User: A leucine on one helix of my target, an IS30 family transposase from Actinomycetes, sits at the heart of a modelled nanobody site. How does the nanobody meet it?

The target, possibly one domain of the protein: MTGHMEGDLVIGSKNSQVATLVDRKARYLTIVQTPTRHTTSVVPALVREYARMNPALCRSLTWDRGMELADHKLLSAATGIEMFFAAPRSP

The starting nanobody: QVQLQESGGGLVQAGGSLRLSCAASGNISNIRYMGWYRQAPGKEREFVAGIFGGDIVYADSVKGRFTISRDNAKNTVYLQMNSLKPEDTAVYYCAAYRGSDGDLYWGQGTQVTVSS

This is the structural model for those sequences.
């Protein structure tokens, strides 16, 4: 039922970035801090957050086509989630 | 293109310890991740621990009992497994991720059996 999430990267101040995860059905928001916007920082941060979640919440993640998840096969292997990437949109 | 060789598995009594090793060879440039997975009979393969560059992540079920480490000069990752339980019985697989081709490479696995 839940566990189908949409994710986005939000750029904060002072080299602070957060990934937001919103469960499509339950509408829970989870905020994950990452040290940089590179996939080498974003993917481990997401793996760590998913490792703390109830496994029932680890079903899928839809992400914009940003390079932040270039290592998505690694994310899927480490979390069990199925990755989906949204079609490109005008900036 | 990447070969992974696990070693160090075996039979151990509950409460005991084992140390697994995984050496990477072949085309090892741009390996960004090395980690351990396990698969018990009749179950799906599950993540145990991984090193993502400088970041280490553990599955909750092994936190505090298992320690992952690496030797960058040897392209080898280790898994120190302490306070072993019968539930830790599985085939343990090493995996490596090459950023340049975006693929995971897997070892053949090493059996860990924890008797009660």
């Amino acid at each position: 039922m839940t566990g189908h999430m949409e994710g986005d990267l939000v750029i904060g101040s002072k080299n602070s970035q957060v990934a937001t995860l919103v469960d499509r059905k339950a509408r829970y928001l989870t905020i994950v801090q990452t040290p940089t916007r590179h996939t080498t920082s974003v993917v481990p941060a997401l793996v760590r957050e998913y490792a703390r979640m109830n496994p029932a919440l680890c079903r899928s993640l839809t992400w914009d086509r940003g390079m932040e998840l270039a290592d998505h096969k690694l994310l899927s292997a480490a979390t069990g989630i199925e990755m989906f990437f949204a079609a490109p949109r005008s900036p | 293109q990447v070969q992974l060789q696990e070693s160090g598995g075996g039979l151990v009594q509950a409460g005991g310890s084992l140390r697994l090793s995984c050496a990477a060879s072949g085309n090892i440039s741009n390996i960004r991740y090395m980690g351990w997975y396990r698969q018990a009979p009749g179950k799906e393969r599950e993540f145990v621990a991984g090193i993502f560059g400088g970041d280490i992540v553990y599955a909750d079920s092994v936190k505090g009992r298992f320690t992952i480490s690496r030797d960058n000069a040897k392209n080898t990752v280790y898994l120190q497994m302490n306070s072993l339980k019968p539930e830790d019985t599985a085939v343990y697989y090493c995996a490596a991720y090459r950023g340049s081709d975006g693929d995971l490479y897997w070892g053949q696995g090493t059996q860990v059996t924890v008797s009660s």

Expert: The structures and binding effects here are computed, not measured, and may be mistaken. Numbering is sequential along each chain, with no antibody scheme.

That leucine, target Leu74, is covered by the binder's Tyr33 in CDR1, Phe52 in CDR2, and Tyr97 and Leu104 in CDR3. Binder Arg32 and Asp103 form salt bridges with target Asp71 and Lys73, respectively. CDR2 also lies along target Pro44, Val47 and Arg48, while the framework rests against target Ala77 and Ala78.

User: What do Arg32 to Lys and Phe52 to Trp do in the binder?

Expert: Predicted affinity falls sharply. Arg32 lies against target Thr40 as it pairs with Asp71, and Phe52 nestles among target Pro44, Val47 and Leu74. Lysine keeps the charge but has less reach, which may matter. The variant has no reliable placement, so its contacts are unknown, and the starting design remains the running best.

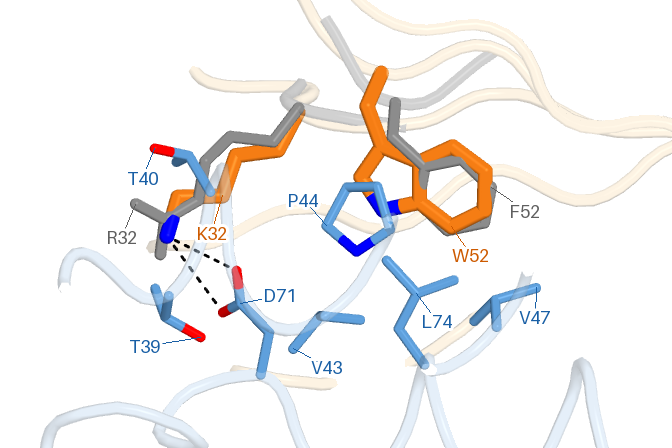
Binder Arg32 to Lys and Phe52 to Trp, old side chains gray and new ones orange, with target Thr40, Pro44, Asp71 and Leu74 in blue. Here and below, any dashes link polar atoms that lie close in one sampled model; the text goes by what most predictions agree on, which may be fewer bonds.

User: What about Phe52 to Ile with Tyr97 to Ser?

Expert: Computed binding goes far down. Tyr97 hydrogen-bonds to target Asp71 and lays its ring against Asp71 and Leu74. The new contacts are uncertain, but removing both aromatic rings plausibly leaves Leu74 poorly covered.

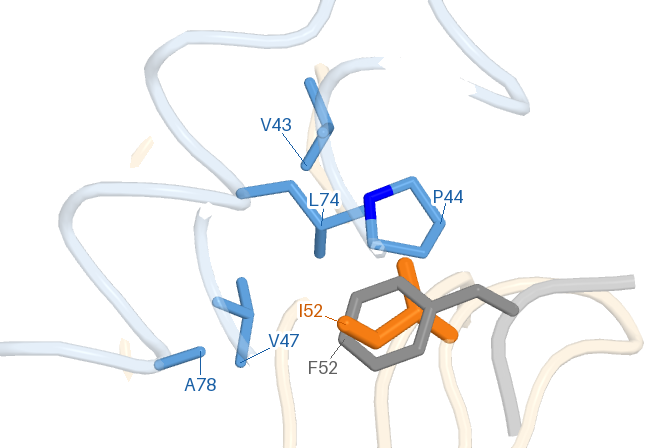
Binder Phe52 to Ile beside target Pro44, Val47 and Leu74.

User: And Tyr33 to Trp with Tyr97 to Trp?

Expert: Predicted affinity falls steeply. Both tyrosines touch target Leu74, and two larger indole rings may crowd each other there, though no dependable structure confirms it.

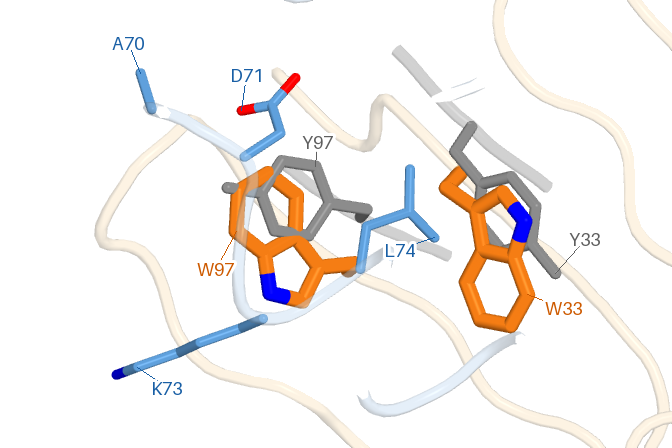
Binder Tyr33 to Trp and Tyr97 to Trp near target Asp71 and Leu74.

User: In CDR2, how do Asp55 to Glu and Val57 to Leu fare?

Expert: Computed binding goes down. Asp55 only grazes target Pro44 and Arg48, whereas Val57 sits against Val47 and Arg48. Leucine lacks valine's branch next to the backbone and may fit that surface less well, but the variant's position is unresolved and either substitution could be responsible.

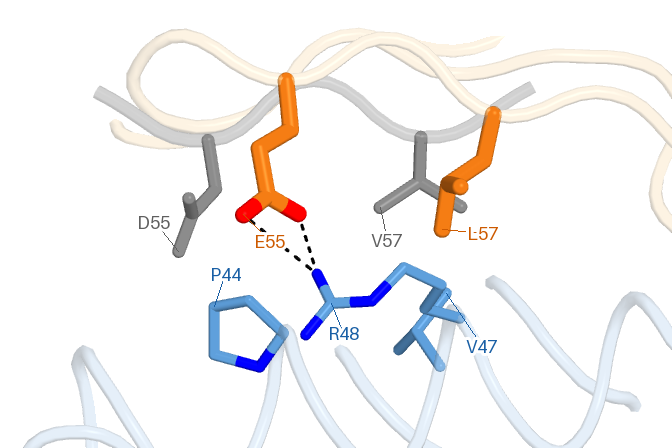
Binder Asp55 to Glu and Val57 to Leu with target Pro44, Val47 and Arg48.

User: What comes of Tyr33 to Leu, Ile56 to Phe and Tyr58 to Phe?

Expert: A large fall in predicted affinity. In CDR2, Ile56 hydrogen-bonds through the backbone to target Arg48, and Tyr58 just brushes target Ala51. Losing Tyr33's flat ring against Leu74 is a possible cause, but the variant cannot be placed well enough to tell.

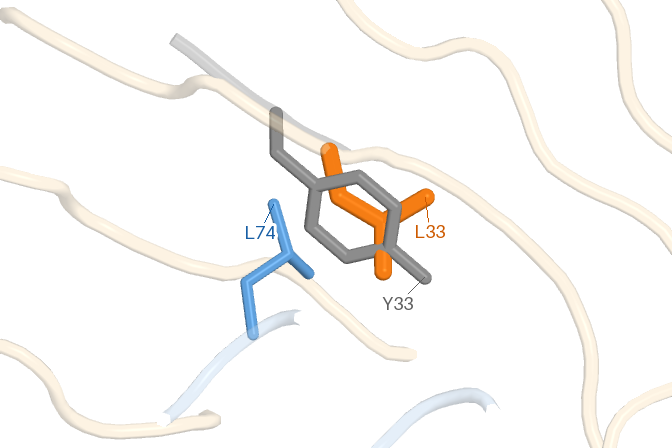
Binder Tyr33 to Leu next to target Leu74.

User: How about Arg32 to Leu, Asp55 to Glu and Asp103 to Leu?

Expert: Computed binding goes down. Uncharged leucines cannot keep the salt bridges to target Asp71 and Lys73. Giving up both may be the cost, and it is unclear what contacts replace them.

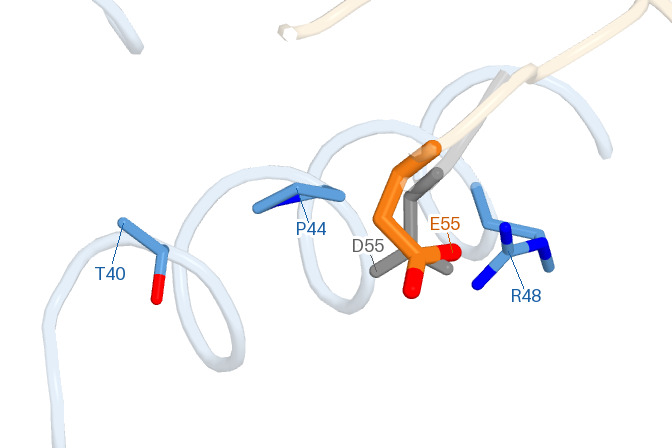
Binder Asp55 to Glu near target Thr40, Pro44 and Arg48.

User: Within CDR3, what about Tyr97 to Val and Asp103 to Gly?

Expert: Predicted affinity falls a long way. The ring over target Asp71 and Leu74 disappears, as does the charge facing Lys73. Glycine may also loosen the loop, although no trustworthy arrangement emerges to show this.

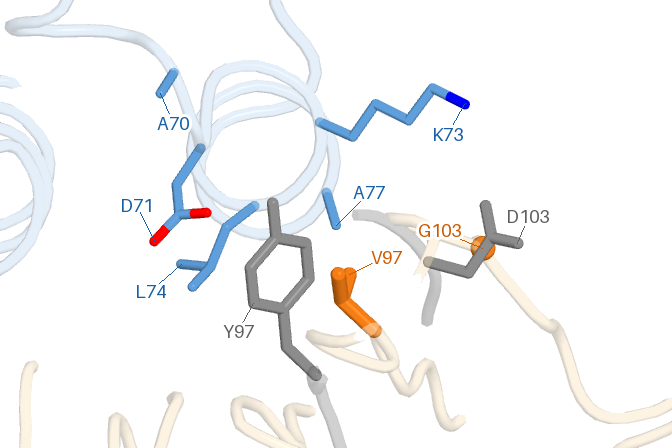
Binder Tyr97 to Val and Asp103 to Gly with target Asp71, Lys73 and Leu74.

User: What happens with Arg32 to Lys and Tyr97 to Arg?

Expert: Computed binding goes down. Both original residues contact target Asp71, and positive replacements could in principle pair with it. Arginine is probably a poorer partner than a ring for the nonpolar Leu74, but the new contacts are undetermined.

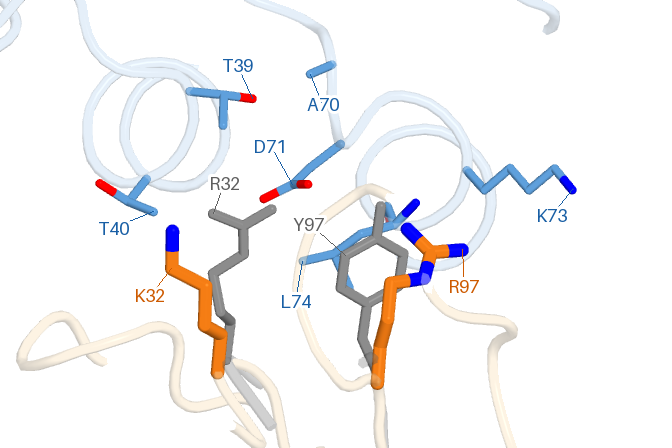
Binder Arg32 to Lys and Tyr97 to Arg, overlaid on the earlier design's pose, with target Thr40, Asp71 and Leu74.

User: And Asp55 to Glu with Ile56 to Leu?

Expert: Predicted affinity falls. The contacts do not explain it: Asp55 is marginal, Ile56's bond to target Arg48 runs through the backbone, and the variant lacks a credible placement.

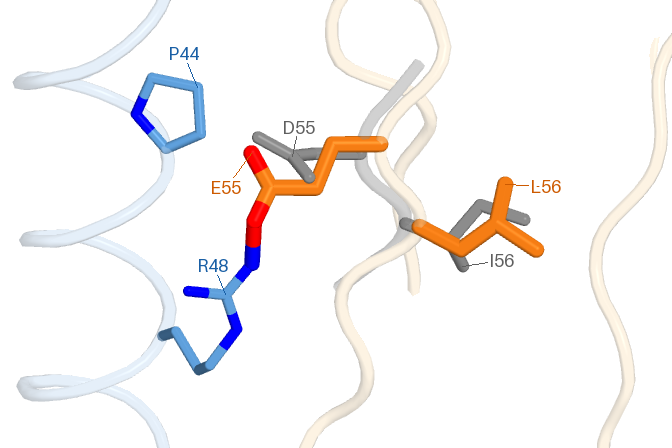
Binder Asp55 to Glu and Ile56 to Leu beside target Pro44 and Arg48.

User: What do Asp103 to Glu and Leu104 to Tyr give?

Expert: Computed binding goes down heavily. Leu104 fits against target Leu74 and Ala77, where tyrosine may be too bulky. Glutamate retains the charge that pairs with Lys73 but carries it farther out. Where either side chain ends up is uncertain.

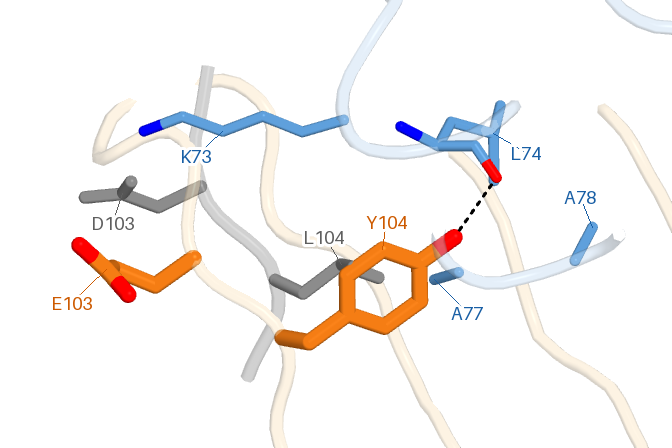
Binder Asp103 to Glu and Leu104 to Tyr near target Lys73, Leu74 and Ala77.

User: How do Phe52 to Tyr, Tyr97 to Gly and Leu104 to Tyr fare together?

Expert: Predicted affinity falls greatly. Each original residue touches target Leu74. With no reliable structure, I can only infer that adding hydroxyls while deleting the ring at 97 disrupts this nonpolar cluster.

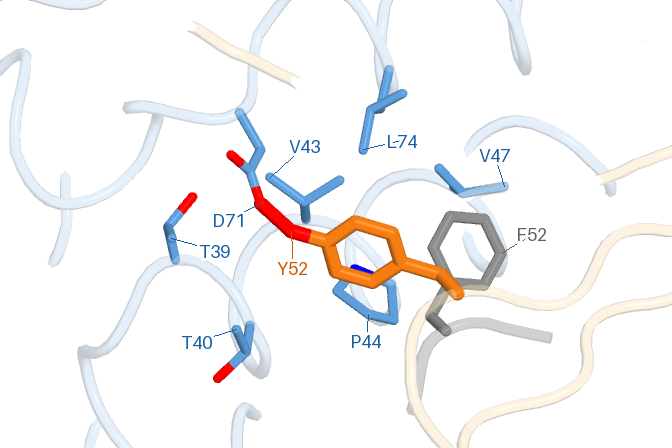
Binder Phe52 to Tyr among target Pro44, Val47, Asp71 and Leu74.

User: What about Tyr97 to Met and Leu104 to Arg?

Expert: Computed binding goes down by a wide margin. Methionine replaces a rigid ring with a flexible chain, and arginine brings charge where leucine meets target Leu74 and Ala77. Either could spoil the fit, though the new geometry is unresolved.

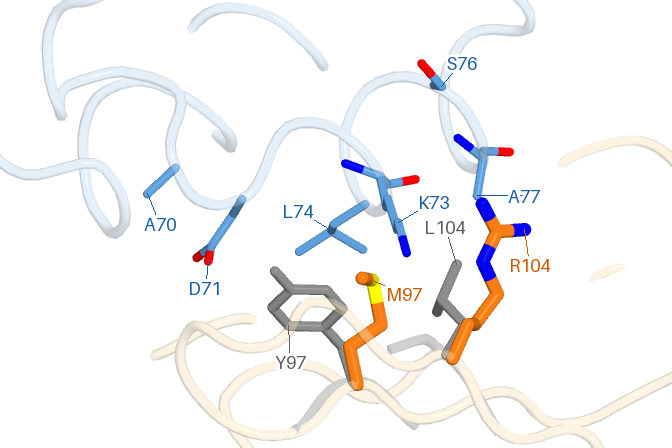
Binder Tyr97 to Met and Leu104 to Arg, superimposed on the earlier design's pose, with target Asp71, Leu74 and Ala77.

User: And Phe52 to Met with Val57 to Trp?

Expert: Predicted affinity falls sharply. Phe52 and Val57 both lean on target Val47. Losing a ring at one position and adding much bulk at the other may keep CDR2 from seating, but no firm placement supports that guess.

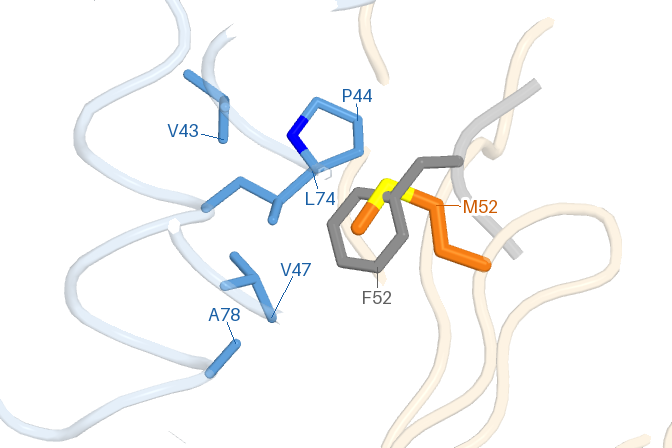
Binder Phe52 to Met facing target Pro44, Val47 and Leu74.

User: What happens with Phe52 to Trp and Val57 to Ile?

Expert: Computed binding holds about level, so the starting design is still the running best. Trp52 keeps target Pro44 and Val47 but loses Leu74. Ile57 adds Pro44 to valine's contacts, and binder Arg32 now also presses against target Asp71, so gains and losses may cancel. Since tryptophan is tolerated here, its earlier poor showing may owe something to Lys32 or to the absence of Ile57.

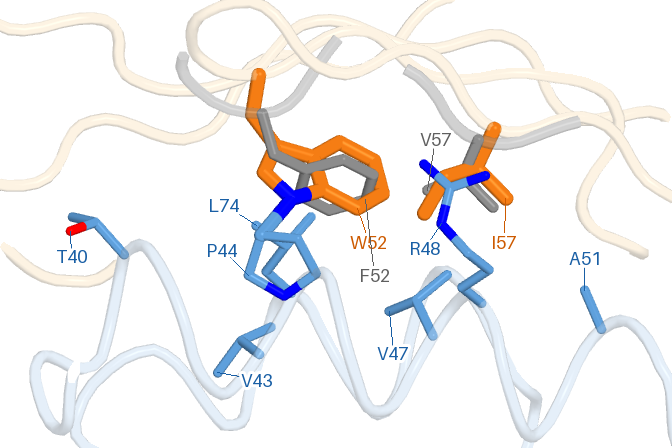
Binder Phe52 to Trp and Val57 to Ile with target Pro44, Val47, Arg48 and Leu74.

User: How about Arg32 to Gln and Phe52 to Leu?

Expert: Predicted affinity falls steeply. Neutral glutamine cannot form the salt bridge to target Asp71, and leucine offers less surface to span Pro44, Val47 and Leu74. Both losses may contribute, though the variant's own contacts are unknown.

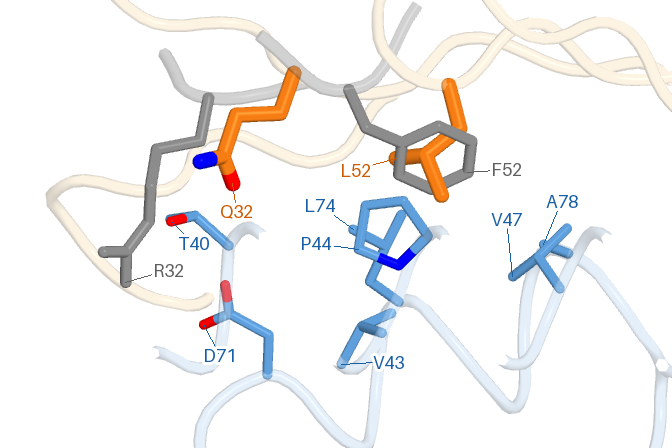
Binder Arg32 to Gln and Phe52 to Leu near target Thr40, Val47, Asp71 and Leu74.

User: What comes of Val57 to Ile, Gly102 to Arg and Asp103 to Gln?

Expert: Computed binding goes up, and all three substitutions carry forward in the new running best. Ile57 again reaches target Pro44 while keeping Val47 and Arg48. In CDR3, Gly102 hardly meets target Lys73, whereas Arg102 rests on Ala70. Gln103 gives up the salt bridge and only skims Lys73, so that pairing appears dispensable here. Extra packing and a more positive loop near target Asp71 may explain the gain, but no substitution can be credited alone.

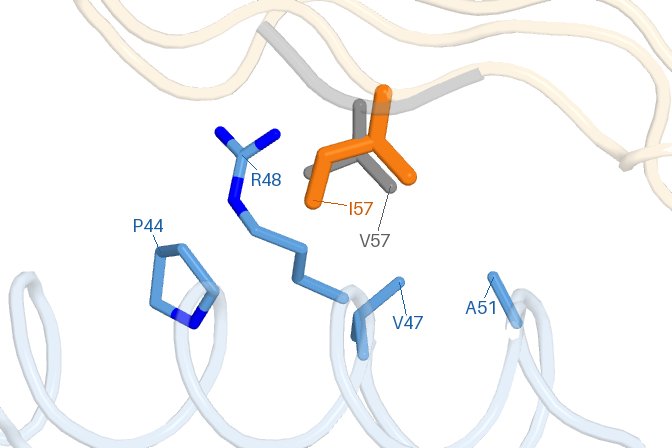
Binder Val57 to Ile against target Pro44, Val47 and Arg48.

User: On that design, what do Arg32 to Phe and Ile56 to Pro do?

Expert: Predicted affinity falls, and neither is kept. Phe32 lies against target Asp71 and Leu74 but forfeits arginine's salt bridge and its contact with Thr40. Pro56 preserves the backbone hydrogen bond to target Arg48, and binder Arg102 gains a salt bridge to Asp71. That bridge may not make up for Arg32, or proline may strain CDR2.

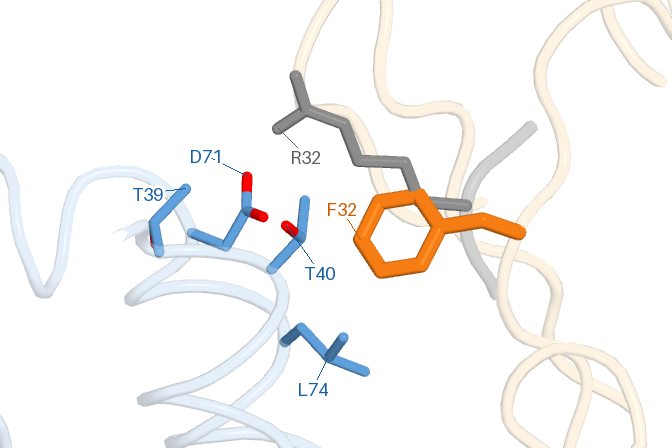
Binder Arg32 to Phe with target Thr40, Asp71 and Leu74.

User: And Tyr33 to His with Tyr97 to Phe?

Expert: Predicted affinity rises sharply, making this variant the running best. His33 keeps a ring on target Leu74. Phe97 loses the hydrogen bond to target Asp71 but still lies against Asp71 and Leu74. Meanwhile, binder Arg102 gains a salt bridge to Asp71, and binder Leu104 recovers its contact with Leu74. Trimming the tyrosines may let the cluster settle more closely. The substitutions are not separated, however, and the Arg102 bridge also appears in the preceding variant, so it does not guarantee a gain.

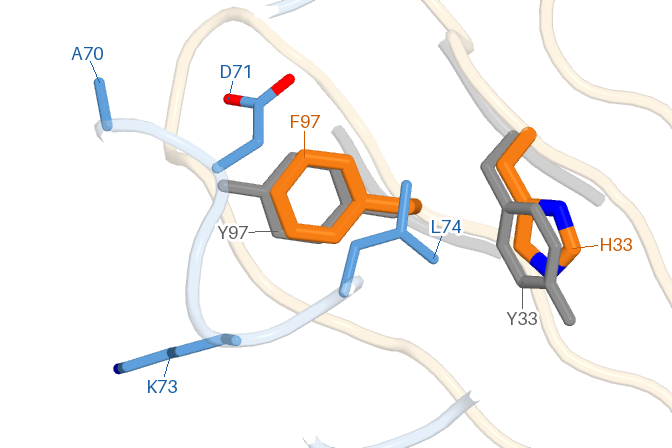
Binder Tyr33 to His and Tyr97 to Phe beside target Ala70, Asp71, Lys73 and Leu74.

User: Which design is best overall?

Expert: The one combining Tyr33 to His, Val57 to Ile, Tyr97 to Phe, Gly102 to Arg and Asp103 to Gln. Its computed binding is far above that of the start, with moderate confidence in the modelled interface.

Its sequence: QVQLQESGGGLVQAGGSLRLSCAASGNISNIRHMGWYRQAPGKEREFVAGIFGGDIIYADSVKGRFTISRDNAKNTVYLQMNSLKPEDTAVYYCAAFRGSDRQLYWGQGTQVTVSS

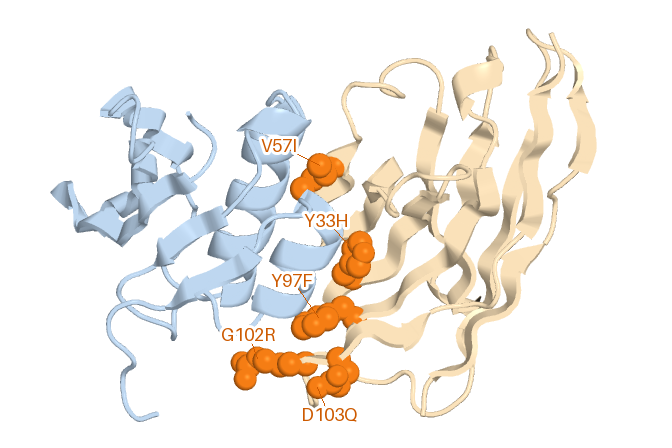
The whole final complex, target pale blue and binder pale orange, with side chains that differ from the start as orange spheres.

User: So what does this target want from a binder?

Expert: The predictions favor a snug, largely nonpolar cover for target Leu74: a compact ring such as histidine at binder position 33, phenylalanines at 52 and 97, and leucine at 104. They favor positive charge around target Asp71, supplied by binder Arg32 and Arg102, while a hydroxyl at 97 and an acid at 103 appear unnecessary. Along target Pro44, Val47 and Arg48, they favor a beta-branched side chain such as binder Ile57, next to the backbone hydrogen bond from Ile56. The framework's aromatic Tyr37 and Phe47 complete the interface around target Ala78.

Since substitutions always come in groups, the warnings are tentative. The predictions disfavor variants that replace Arg32 or Ile56, put glutamate at 55, place tyrosine or arginine at 104, crowd tryptophans into both 33 and 97, or remove the ring at 33, 52 or 97.